Client: An arginine with basic neighbours marks this site on large ribosomal subunit protein uL29 from Sulfurisphaera tokodaii.

The target is: MKSKEILGYDIKEISNQTVEQLIEKKKELQGKLNDLQQELLKRKVEARMGTLKNTASIRNLRKDIARILTLLSIINKEIENKKKESKK

My starting minibinder is: SKLKEIISFLEKAYSENDPETFTEEKAEKINKKFRKLFAELGGGEEELQQIYERIKEDGPDFIEDLIDVFKDLNN

Structure prediction before any mutation:
């Protein structure tokens, strides 16, 4: 799943989002990250036990985790930037 | 750009490391440089630590995943 599909907009447009919109997306992605990390652990256990039918699922989950971690980092920075603007 | 700088670093790290000989020492070295570059993007400490743990666990395969992510963001 591409970053634009996860955000609902191009990352270059992140500055157009309000602090409230960024916080809402942050909460959504944190929940998704937690779910993906739990699922990745489950898939790795299944692979070790020899019961995993779709071995490509580990690779796909890992890529999605990488994408969400990166997006959370960028969202956190933009939230900080906007909070600094409001205090000035 | 910061995105192009991170991509260039990760591509070098991927090309210089073999999955079969990847060590925790190599992971730590890569992560130290990555954290410096990534901090300019404003990552939270938890995200940085989670990325490091993935590099240790999955080695160059996760570095390749990061390259794909940053290339997508750069486009």
């Amino acid at each position: 799943m591409k970053s634009k599909e996860i955000l609902g907009y191009d990352i270059k447009e992140i500055s157009n989002q309000t602090v409230e919109q960024l916080i809402e997306k942050k909460k959504e992605l944190q929940g998704k990250l937690n779910d993906l990390q739990q699922e990745l652990l489950k898939r790795k256990v299944e692979a070790r036990m020899g019961t995993l039918k779709n071995t490509a699922s580990i690779r796909n989950l890992r890529k999605d985790i990488a994408r969400i971690l990166t997006l959370l980092s960028i969202i956190n920075k933009e939230i900080e930037n906007k909070k600094k603007e409001s205090k000035k | 750009s910061k995105l192009k700088e991170i991509i260039s670093f990760l591509e070098k790290a991927y090309s210089e490391n073999d999955p079969e000989t990847f060590t925790e020492e190599k992971a730590e070295k890569i992560n130290k440089k990555f954290r410096k570059l990534f901090a300019e993007l404003g990552g939270g400490e938890e995200e940085l630590q989670q990325i490091y743990e993935r590099i240790k666990e999955d080695g160059p395969d996760f570095i390749e995943d990061l390259i794909d992510v940053f290339k997508d963001l750069n486009n």

Consultant: That is target R62. The structures, and whether a mutation strengthens, weakens or maintains binding, all come from computation rather than measurement. Acidic residues on binder helices 3 and 4 pair with target K44, R62, K63 and R67, while hydrophobic ones cover target A66, L69 and T70. Each candidate builds on, and is compared with, the best binder so far, the reference.

Client: Is the candidate with K36E, I51L and F70L a stronger binder than the start?

Consultant: Yes, predicted stronger, and it becomes the reference. Binder position 36 makes no lasting contact, 51 still rests against target L69, and 70 nearly loses target T70. The backbone of binder A39 and G43 gains hydrogen bonds to target S73, N76 and K77. No single mutation can take the credit.

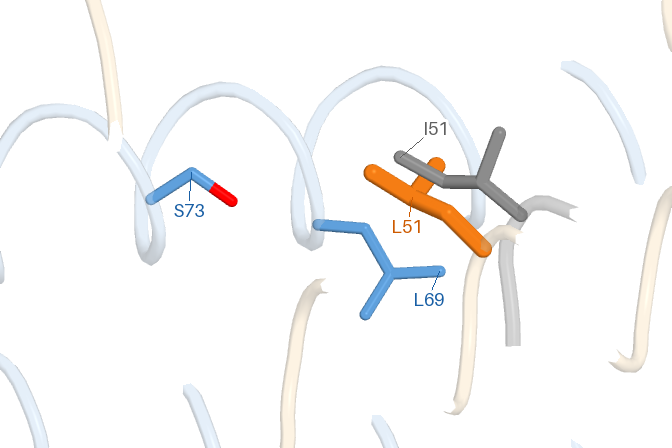
I51L beside target L69 and S73, with the old side chain gray, the new orange and target residues blue. Dashes in these pictures mark polar contacts in a single prediction; a bond that most other predictions lack is treated as absent in the text.

Client: What is the expected effect of A39Y?

Consultant: It is expected to diminish binding greatly. The tyrosine finds no stable partner, and the backbone bonds from binder positions 39 and 43 disappear. Its bulk may unseat this stretch.

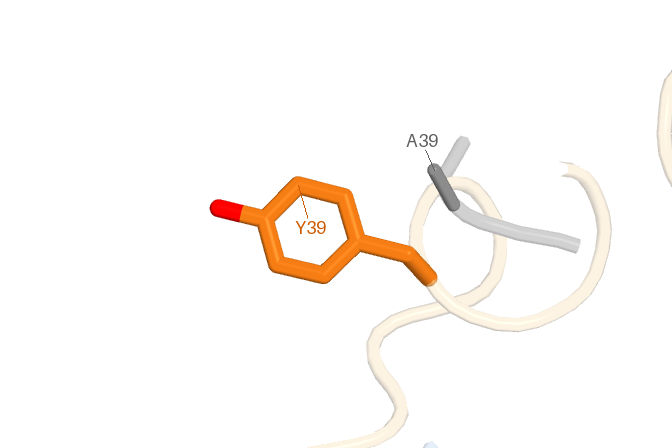
A39Y, with no target residue near enough to draw.

Client: With Q50K, R54V and D61G, does the binder hold on as well?

Consultant: No, its predicted hold is far weaker. Binder position 50 loses its hydrogen bond to target Q37, and 61 its faint touch on target R62. The valine removes a positive charge near target K44 and meets R62, but the binder shifts, losing contacts with target S73 and K77.

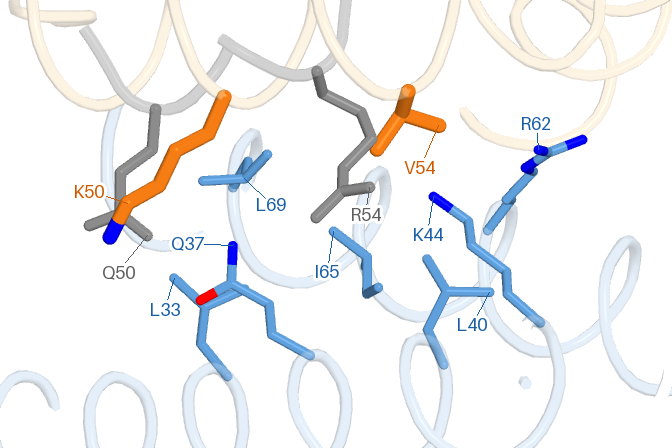
Q50K and R54V near target Q37, K44, R62 and L69.

Client: Does L41V hurt binding?

Consultant: No, predicted binding is essentially unchanged, so the reference stays. Both side chains only graze target S73, I74 and K77, so shortening probably sacrifices little.

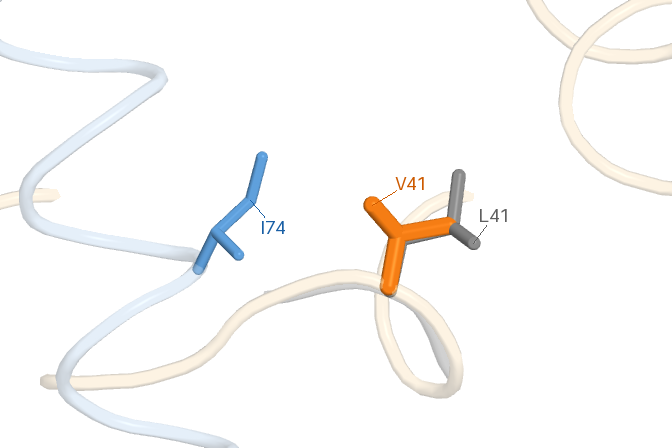
L41V beside target I74.

Client: Say we introduce L41W, F62E and D72T. Gain, loss or no real change?

Consultant: A large predicted loss. The binder cannot be placed reliably, so its new contacts are unknown. Swapping the ring that covers target A66 for a charge could be costly, but F62E is not isolated here.

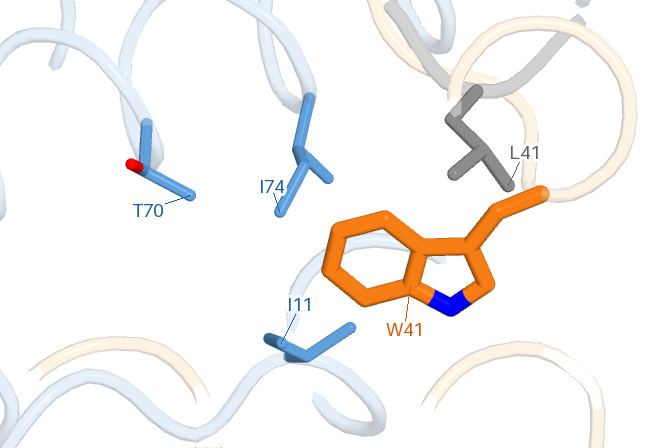
L41W with target I11, T70 and I74.

Client: Do K4E, L41Y and L51I make a stronger binder?

Consultant: No, a computed equivalent, which is not kept. Binder position 4 stays unengaged, 41 remains marginal, and either isomer at 51 meets target L69. Added contacts with target S3, R62 and I65 bring no net benefit.

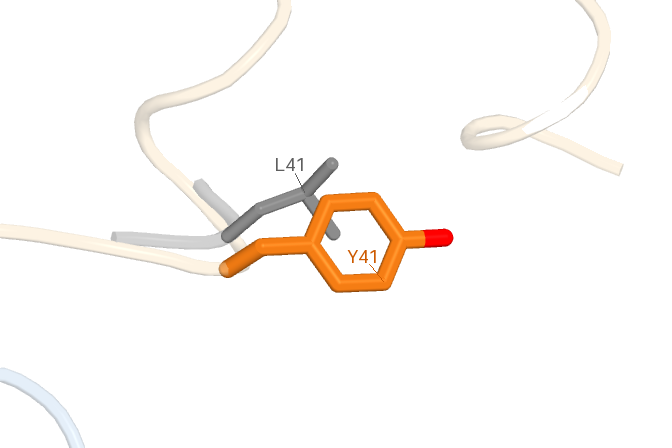
L41Y, with no target residue within drawing range.

Client: What should I expect from L70F?

Consultant: It is expected to enhance binding slightly, and this becomes the reference. Leucine only brushes target T70, whereas the restored phenylalanine lies against it, probably through greater reach. The earlier gain therefore seems to come despite F70L.

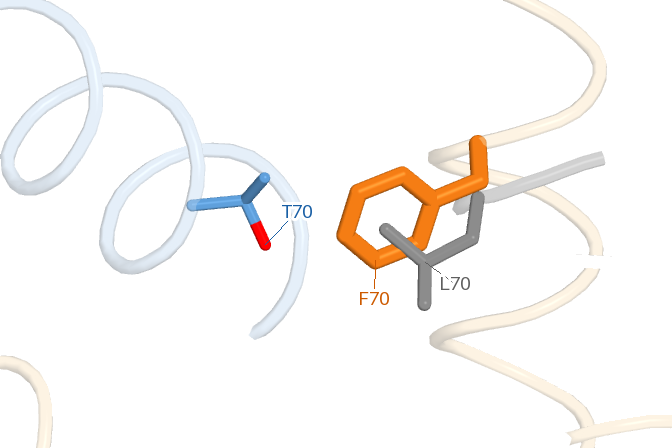
L70F beside target T70.

Client: Is the grip as good with G42W, G43I and D65Y?

Consultant: No, the modelled grip is much poorer. The larger loop residues add packing around target K77, but binder position 65 loses its salt bridge to target R62, and binder D58 switches its bridge from target K44 to R62. Lost charge pairing could be responsible, as could replacing glycines, which permit unusual backbone turns.

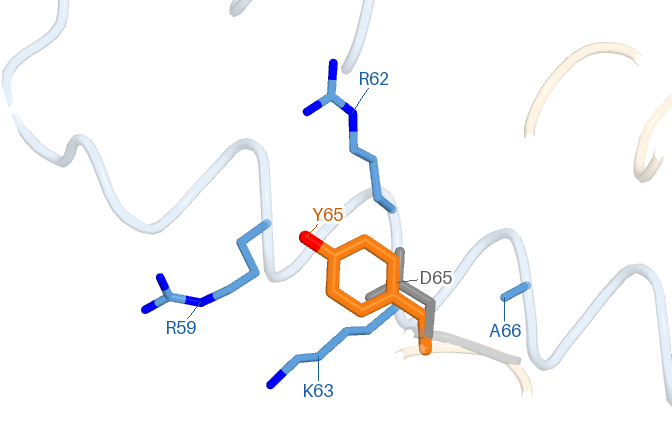
D65Y among target R59, R62, K63 and A66.

Client: Do L41I, L51I and N74L hurt?

Consultant: Yes, they are predicted to hurt binding. Binder position 41 stays peripheral, 51 keeps target L69, and 74 has no lasting partner either way. The contacts do not explain the decline.

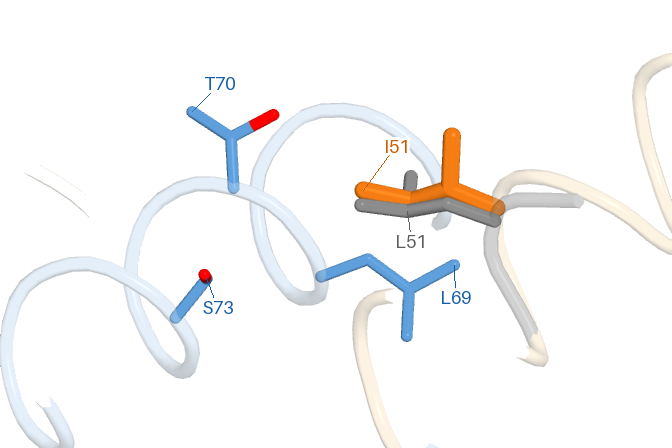
L51I near target L69, T70 and S73.

Client: Suppose we combine A39E with L41I and L51I. Gain, loss or neither?

Consultant: No real change is predicted, and the reference stands. Glutamate preserves alanine's backbone bond to target K77, unlike tyrosine, so binder position 39 can apparently accept some larger residues. The isoleucines make much the same contacts as the leucines.

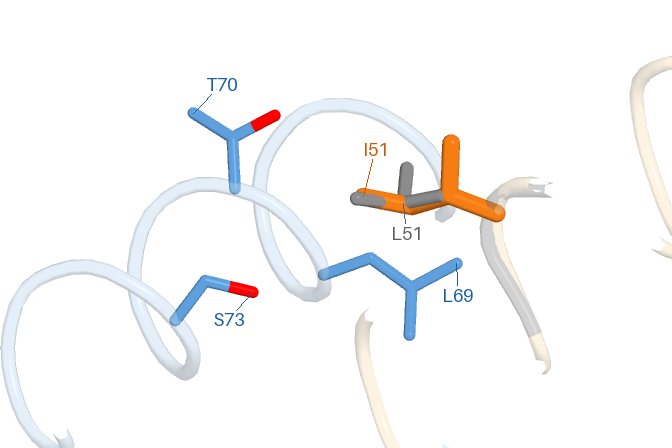
L51I facing target L69, T70 and S73.

Client: Is the candidate with E40P, G42S and V69T stronger?

Consultant: Yes, computed to be stronger, and all three carry forward. Binder positions 40 and 42 still only skim the target. The threonine keeps valine's contacts with target R67 and T70 but leaves A66. Binder R54 gains target I65, while binder A39 loses its bond to target K77. A hydroxyl may suit the polar neighbours of binder position 69, but the contacts single out no cause.

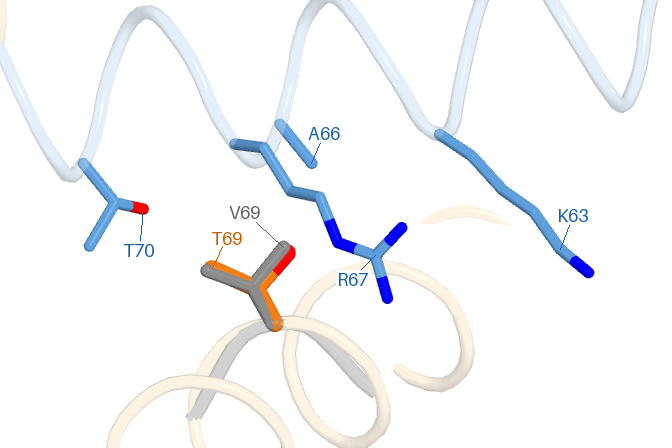
V69T among target K63, A66, R67 and T70.

Client: How is D68Q expected to affect binding?

Consultant: It is expected to have no real effect, so aspartate stays. A salt bridge to target K63 gives way to a light touch on target R67, suggesting that this bridge is dispensable.

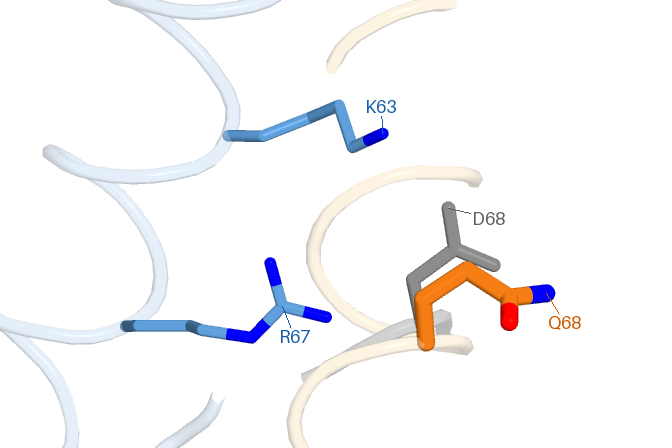
D68Q near target K63 and R67.

Client: Does the binder hold as well with A39Q, G43T and D61Q?

Consultant: No, it is predicted to hold less well. The glutamines keep their predecessors' contacts, and threonine retains the loop's backbone bonds while adding packing against target N76 and K77. Binder F38 leaves target T70, and bonds to target S3 rearrange, but the cause is unclear.

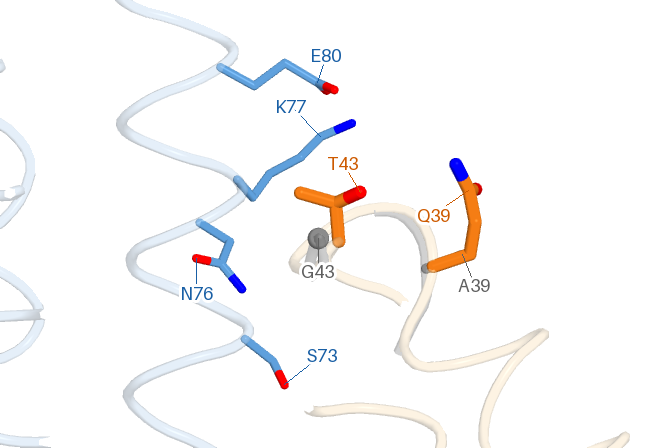
G43T and A39Q by target S73, N76, K77 and E80.

Client: Does L66I harm binding?

Consultant: No, modelled binding is about the same, and leucine stays. Leucine grazes target A66 and T70, isoleucine only the former, so little seems at stake.

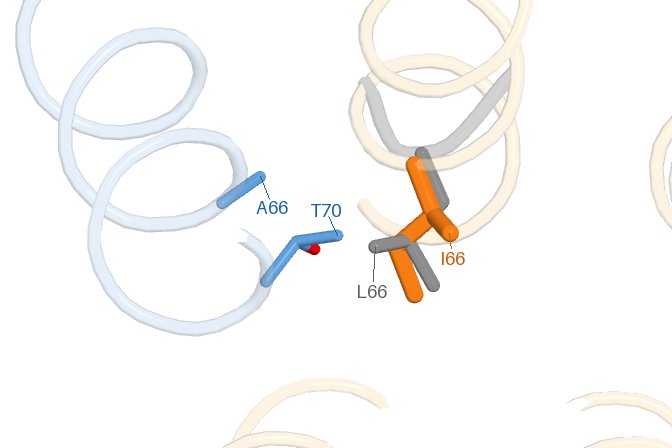
L66I near target A66 and T70.

Client: Say we put in P40D, L41W and G43Q. Gain, loss or no real change?

Consultant: No real change in predicted binding, so none is kept. Binder position 40 still brushes target K77, tryptophan makes fuller contact with target I74, and glutamine adds a hydrogen bond to target E80 while preserving the backbone bonds. More contacts need not help, perhaps because polar groups give up water to make them.

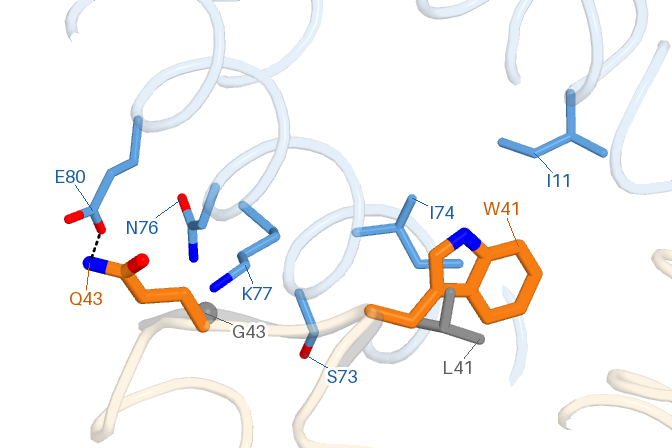
G43Q and L41W near target I74, N76, K77 and E80.

Client: Are L41I, Q50M and L51I together stronger than the reference?

Consultant: No, predicted equivalent, leaving the reference in place. The isoleucines change little. Methionine drops the hydrogen bond to target Q37 but stays against target L69, so that bond appears optional here, though a new one from binder E47 to target Q30 may compensate.

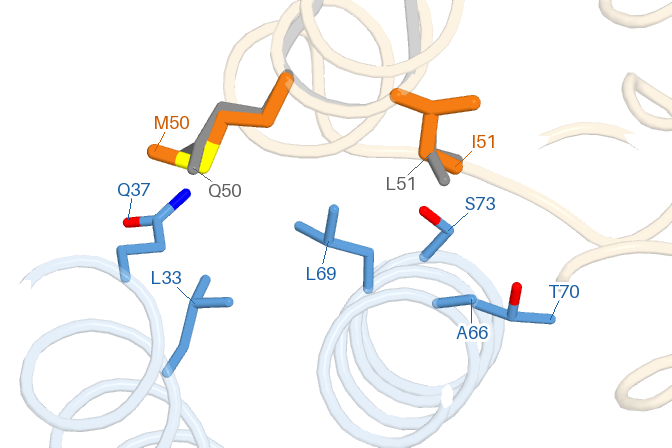
Q50M and L51I near target L33, Q37 and L69.

Client: Which design is best overall?

Consultant: The one carrying K36E, E40P, G42S, I51L and V69T, predicted to bind far better than the start, with a confidently modelled interface.

Its sequence is: SKLKEIISFLEKAYSENDPETFTEEKAEKINKKFRELFAPLSGGEEELQQLYERIKEDGPDFIEDLIDTFKDLNN

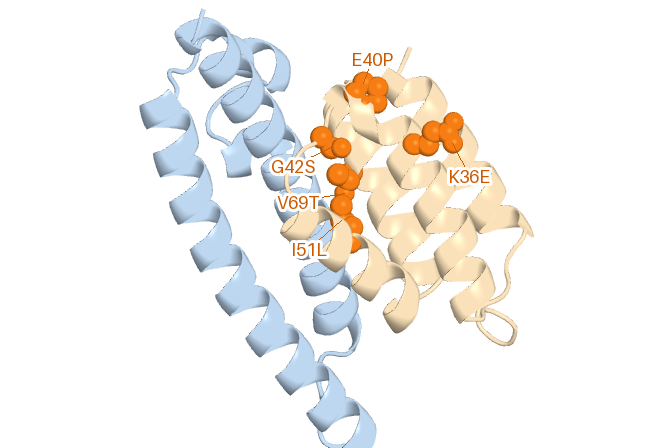
The final complex, target pale blue and binder pale orange, with side chains that differ from the start as orange spheres.

Client: What does this target want from a binder?

Consultant: The predictions favor hydrophobic cover along its helical face: binder L51 on target L69, F62 on target A66, F38 and F70 on target T70, and L73 on target I11. Around these they favor acids, with binder E57 and D58 at target K44, D65 at target R62, and D72 at target R67. Small, polar binder T69 fits against target R67 and T70. Binder E47 bonds to target N76, and the backbone of binder G43 to target S73 and N76. Several of these roles rest on modelled contacts alone.

Binder positions 41, 66 and 68 appear to tolerate some change. The predictions argue against tyrosine at binder position 39 and, less certainly because the mutations come in groups, against a charge at 62, losing the acid at 65, or crowding both 42 and 43 with bulky hydrophobic side chains.